Mutational analysis of an antibody Fv designed against a bacterial ferredoxin

The starting design was an antibody Fv of 229 residues that could not be placed with confidence on its target, the ferredoxin subunit of the naphthalene 1,2-dioxygenase system from Bradyrhizobium. All structures and outcomes described here were computed predictions, untested by experiment.

Target sequence: MTDQGTWHDAAALSALSEGEPYGIEIGHHHIALYRVGNEYYATSNICTHAEALLSDGMLDGCEIECPLHMGRFDIRTGEALSSPVEIDIQTYPVRAAGDRLEVCLPA

Starting design: VH: QVQLVESGGGVVQPGRSLRLSCAASGFTFIYYSLHWVRQTTGKGLEWVAIIRSDGGEKYYADSVKGRLTISRDNSKNTLYLQMNSLRVEDTALYYCARKDYSRSPSEYPRFIWGQGTMVTVSS VL: DIQMTQSPSTLSASVGDRVTITCRASQSISKFLAWYQQKPGKAPNLLIYKTSRLQSGVPSRFSGSGSGTEFTLTISSLQPDDFATYYCQQHHDLYTFGQGTRVEIK

Binder residues are labelled heavy or light and numbered sequentially along each chain. Each design was compared with its parent, the best design up to that point.

The first design combined heavy p.Arg52Asp in CDR-H2 with light p.Arg53Thr in CDR-L2, where neither arginine had assignable contacts. The predicted effect on binding was a reduction. The variant also lacked a reliable placement, leaving the cause unclear.

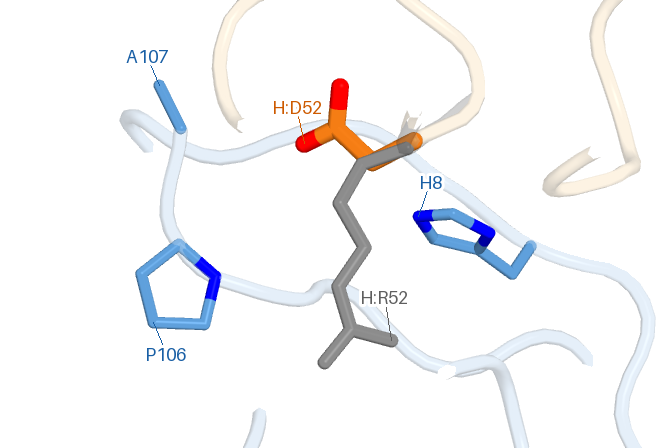
Heavy p.Arg52Asp with target His8, Pro106 and Ala107, the parent overlaid on the variant's pose (old side chain gray, new orange, target blue). Only one of the repeated predictions is pictured each time, with dashes for its possible hydrogen bonds; the text counts only contacts that most of the models share.

Heavy p.Thr28Leu and p.Tyr101Leu put leucines into CDR-H1 and CDR-H3, replacing residues whose partners were unknown. Computed affinity moved downward, and no dependable interface emerged.

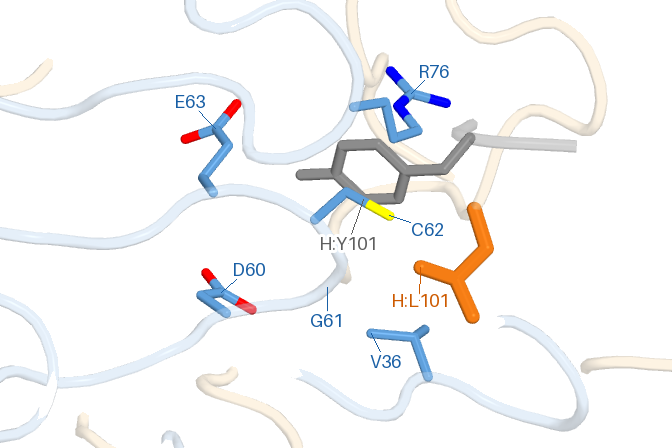
Heavy p.Tyr101Leu with target Asp60 to Glu63 and Arg76.

Heavy p.Ser33Arg in CDR-H1 and p.Pro109Phe in CDR-H3 enlarged small residues with undefined contacts. The pair was a predicted loss for binding, and the pose remained uncertain.

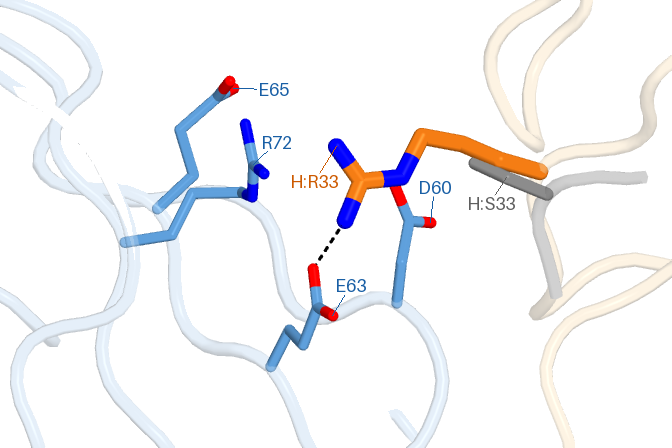
Heavy p.Ser33Arg with target Asp60, Glu63, Glu65 and Arg72.

Heavy p.Tyr32Asn and light p.Phe32His altered an aromatic residue in each chain's first CDR. Modelled with the target, this variant seemed a weaker binder, with no trustworthy contacts to explain why.

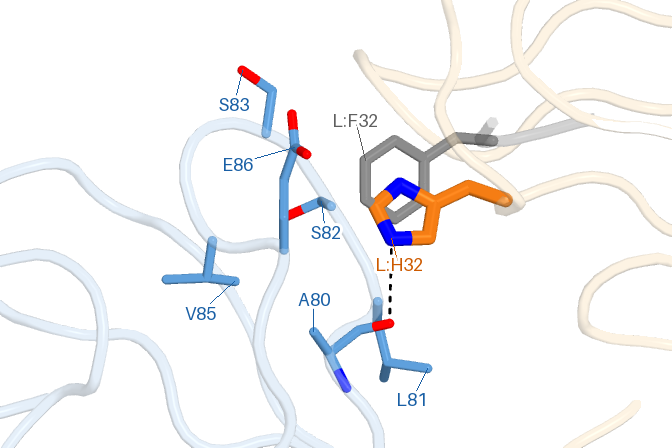
Light p.Phe32His with target Ala80 to Ser83 and Glu86.

Heavy p.Tyr108Arg exchanged a CDR-H3 ring of undetermined role for a positive charge. Predicted binding weakened, and the Fv's position stayed unresolved.

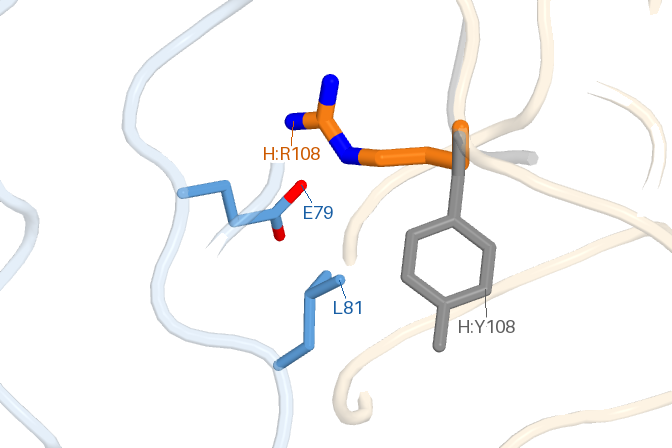
Heavy p.Tyr108Arg with target Glu79 and Leu81.

Heavy p.Tyr32Ala and p.Pro109Glu removed a ring from CDR-H1 and added an acid to CDR-H3. Their computed effect was to reduce binding. No credible pose resulted, and the starting design remained the parent.

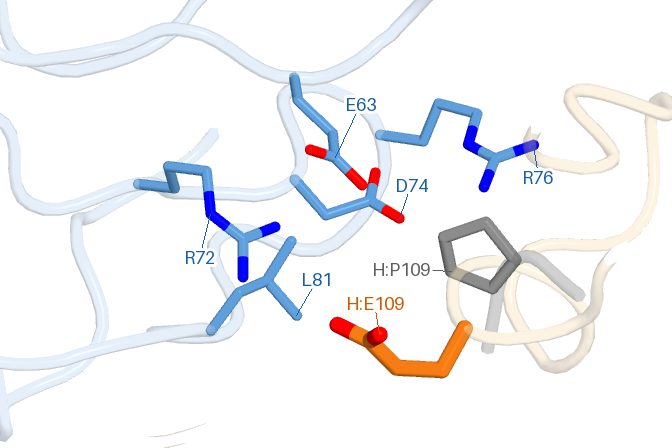
Heavy p.Pro109Glu with target Glu63, Asp74, Arg76 and Leu81.

Heavy p.Tyr31Phe in CDR-H1 and light p.Arg53Lys in CDR-L2 were conservative changes to residues without established partners. Predicted affinity moved upward, and this design became the parent. A defined pose appeared, in which heavy Phe31 lay against target Glu18 and Gly19 and shared a main-chain hydrogen bond with target Gly61, while light Lys53 formed a salt bridge with target Glu79. The less polar ring and the lysine may have suited these separate loop patches, but neither mutation could be credited alone.

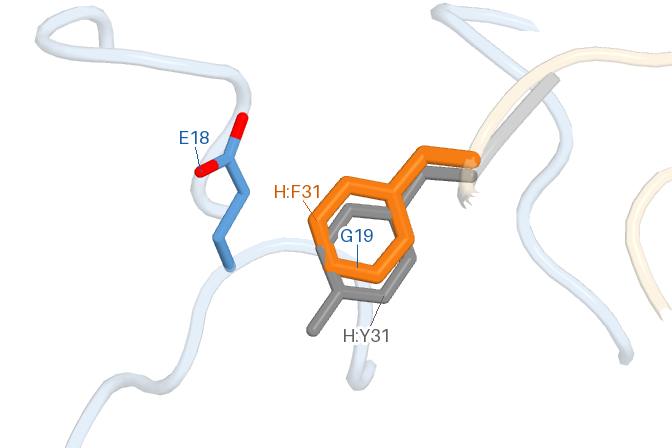
Heavy p.Tyr31Phe with target Glu18 and Gly19.

Heavy p.Pro105Ile in CDR-H3 was paired with light p.Tyr49Asn in the framework. The proline had grazed target Arg76 and Thr77, and the tyrosine had rested on and hydrogen-bonded to target Glu79. The pair was predicted to be binding-neutral and was not retained. Heavy Ile105 sat closer against target Arg76, but light Asn49 scarcely reached target Glu79, and backbone hydrogen bonds from heavy Arg103 to target Arg76 and from light His92 to target Ser83 disappeared. Gains and losses plausibly cancelled.

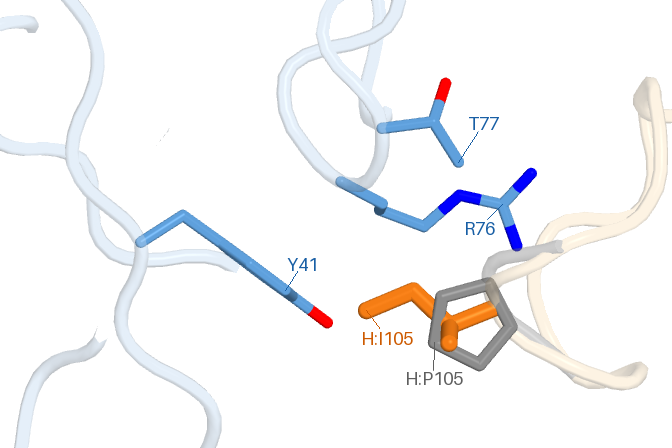
Heavy p.Pro105Ile with target Tyr41, Arg76 and Thr77.

Light p.His92Trp replaced a CDR-L3 histidine that had met target Ser83 through packing and through main-chain and side-chain hydrogen bonds. The modelled variant seemed a stronger binder and was carried forward. Tryptophan held target Ser83 through backbone hydrogen bonds and spread across Ser83, Pro84 and Glu86. Nearby, light Phe32 shifted from target Ser83 to Ala80. Broader coverage of this loop probably outweighed the loss of a hydrogen bond from light Lys31 and of packing by light Tyr49.

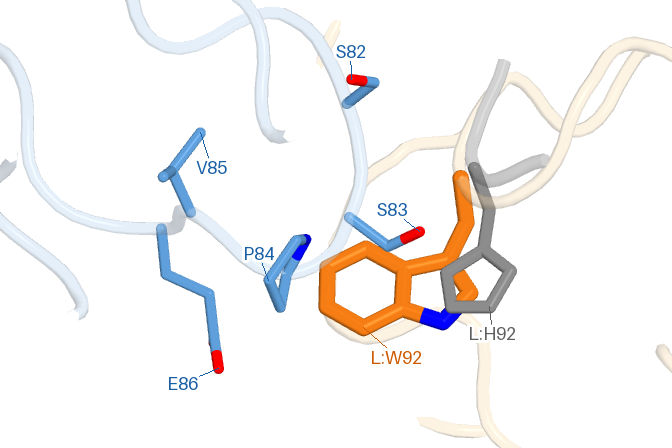
Light p.His92Trp with target Ser82 to Glu86.

Heavy p.Tyr101Lys changed a CDR-H3 tyrosine that had nestled against target Gly61, Cys62, Glu63 and Arg76, hydrogen-bonding to Glu63 and, through its backbone, to Arg76. Predicted binding weakened sharply. The Fv could no longer be placed reliably, suggesting that a flexible cation could not replace the ring, even beside an acid.

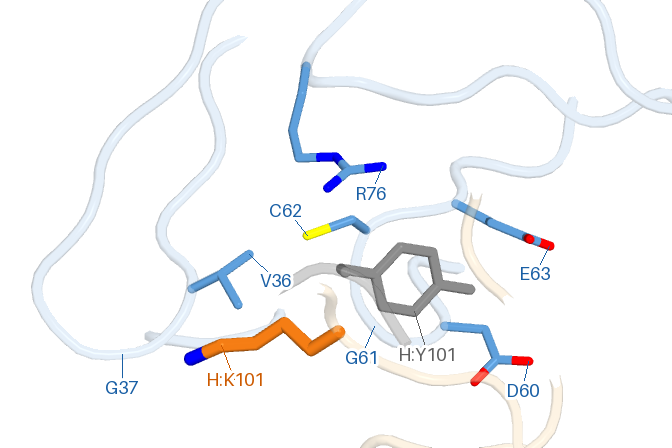
Heavy p.Tyr101Lys with target Asp60 to Glu63 and Arg76.

Heavy p.Tyr101Arg replaced the same tyrosine with a side chain ending in a flat, charged group. Judged against the parent, the predicted effect was a large reduction in binding. The defined pose was again lost. The site apparently favored a neutral aromatic residue, perhaps partly because target Arg76 would repel either cation.

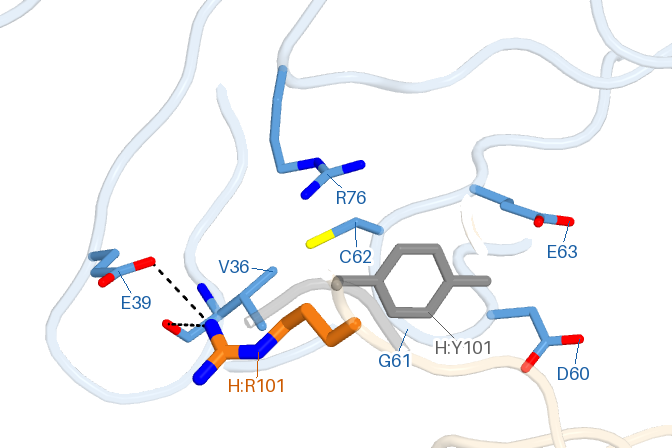
Heavy p.Tyr101Arg with target Glu39, Asp60 to Glu63 and Arg76.

Light p.His91Phe altered a CDR-L3 residue that had only brushed target Leu81 and Ser82. Computed affinity fell. The phenylalanine settled against target Leu81, but heavy Tyr108 lost its contact there, and the backbone hydrogen bonds of heavy Tyr101 and Glu107 to target Arg76 gave way to bonding by heavy Ser102. Although heavy Arg103 also reached target Glu39, the new ring may have competed with CDR-H3 for surface it already covered.

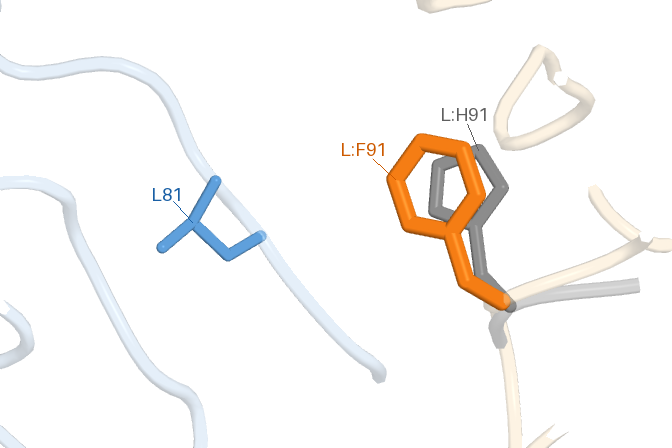
Light p.His91Phe with target Leu81.

Heavy p.Ser53Pro replaced a CDR-H2 serine in marginal contact with target Met58. It was a predicted gain for binding and entered the parent. Proline fitted against target Met58 and Asp60, and light Tyr49 regained its packing with target Glu79. A compact nonpolar ring probably suited the methionine and may have stiffened the loop, offsetting a new approach between the like charges of heavy Arg52 and target Arg72.

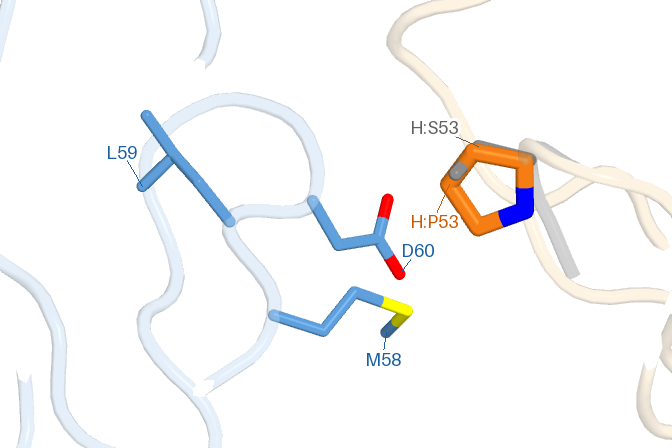
Heavy p.Ser53Pro with target Met58, Leu59 and Asp60.

Light p.Phe32Ile removed a CDR-L1 ring that had covered target Ala80, Leu81, Ser82 and Glu86. In the modelled complex, the variant seemed a weaker binder. Isoleucine only skimmed target Ala80 and Leu81, and light Tyr49 and Lys50 lost their packing with target Glu79. The branched side chain presumably lacked the ring's reach, for which new contacts by light Ser30 and Trp92 did not compensate.

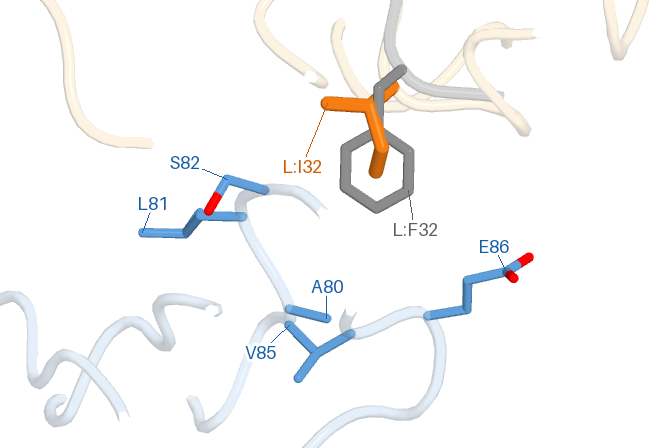
Light p.Phe32Ile with target Ala80, Leu81, Ser82 and Glu86.

Heavy p.Asp100Tyr in CDR-H3 accompanied light p.Asp93Glu in CDR-L3. The heavy aspartate had made no persistent target contact, and the light one had just reached target Ser83. Predicted binding improved, and both mutations were kept. Neither new residue engaged the target more closely, although backbone bonding to target Arg76 passed from heavy Tyr101 and Arg103 to heavy Ser102, and light Tyr49 lost its packing. These contacts did not explain the gain or identify the responsible mutation.

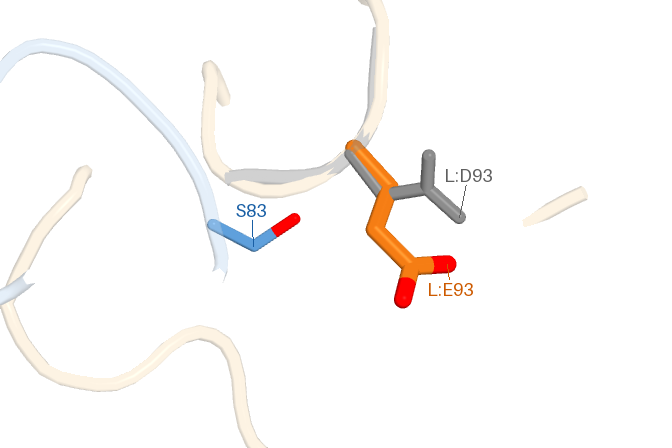
Light p.Asp93Glu with target Ser83.

Heavy p.Pro109Phe, now made alone, replaced a proline that had leaned on target Leu81. The computed effect on binding was a large reduction. Phenylalanine lost that contact and made only glancing ones with target Glu63 and Arg76, while heavy Lys99 pressed against target Glu63. Proline's compact shape and backbone constraint probably helped seat CDR-H3.

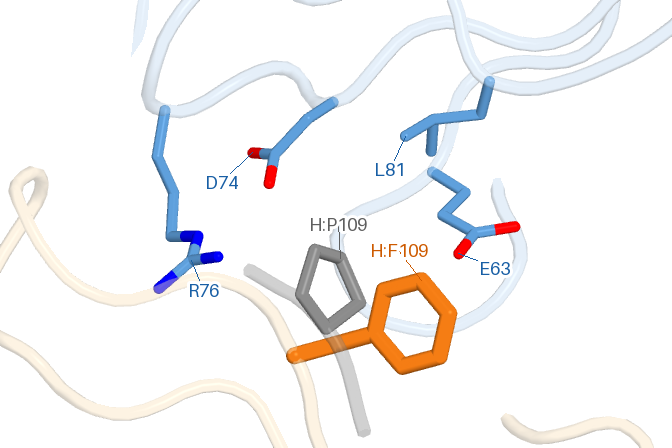
Heavy p.Pro109Phe with target Glu63, Asp74, Arg76 and Leu81.

Light p.Trp92Gln exchanged the ring spanning target Ser83, Pro84 and Glu86 for a polar amide. Predicted affinity dropped steeply. Glutamine contacted and hydrogen-bonded to target Ser83, much as histidine had, but left Pro84 and Glu86 uncovered, and light Phe32 slipped back from target Ala80 to Ser83. Tryptophan's advantage therefore seemed to lie in its broad surface.

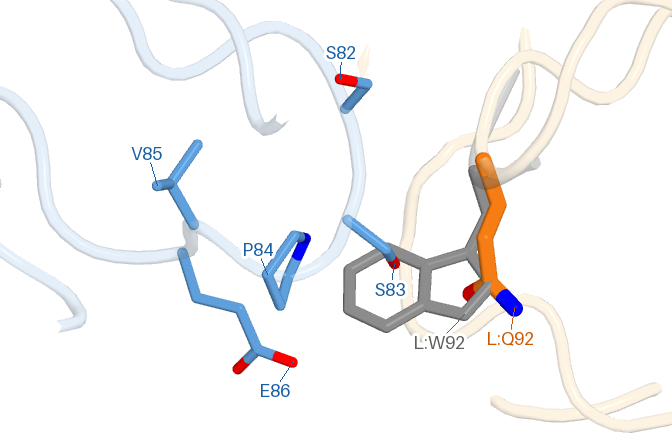
Light p.Trp92Gln with target Ser82 to Glu86.

The best design overall carried heavy p.Tyr31Phe, p.Ser53Pro and p.Asp100Tyr with light p.Arg53Lys, p.His92Trp and p.Asp93Glu. It had a confidently modelled interface and was predicted to bind far better than the starting design.

Final design: VH: QVQLVESGGGVVQPGRSLRLSCAASGFTFIFYSLHWVRQTTGKGLEWVAIIRPDGGEKYYADSVKGRLTISRDNSKNTLYLQMNSLRVEDTALYYCARKYYSRSPSEYPRFIWGQGTMVTVSS VL: DIQMTQSPSTLSASVGDRVTITCRASQSISKFLAWYQQKPGKAPNLLIYKTSKLQSGVPSRFSGSGSGTEFTLTISSLQPDDFATYYCQQHWELYTFGQGTRVEIK

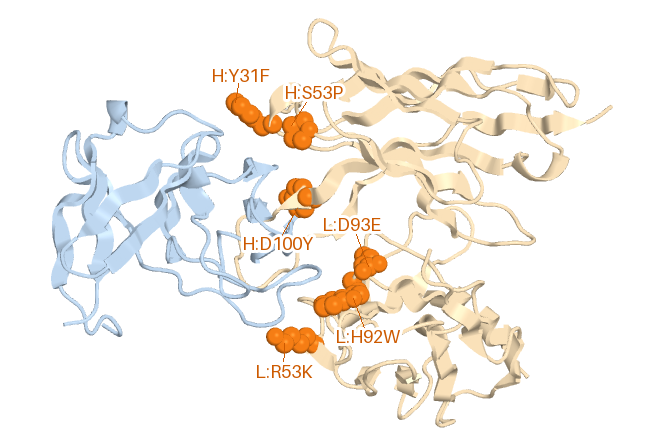
The whole final complex, with the target pale blue, the binder pale orange and side chains differing from the start as orange spheres.

Taken together, the predictions favored aromatic rings laid over the target's loops: heavy Tyr101 between target Gly61 to Glu63 and Arg76, light Phe32 and Trp92 along target Ala80 to Glu86, and heavy Tyr108 on target Glu79 and Leu81. Heavy Phe31 covered target Glu18 and Gly19, though its contribution was never isolated. Prolines were preferred at heavy positions 53 and 109, against target Met58 and Leu81 respectively. The target's acids were met by salt bridges, from heavy Arg52 to Glu65, heavy Lys99 to Glu63, light Lys50 to Glu79 and Asp88, and light Lys53 to Glu79.

The predictions disfavored trading heavy Tyr101 for a cation despite this acidity, replacing the rings at light positions 32 and 92 with smaller side chains, and introducing phenylalanine at heavy position 109 or light position 91. They favored added packing where it extended the interface without displacing CDR-H3 from target Leu81.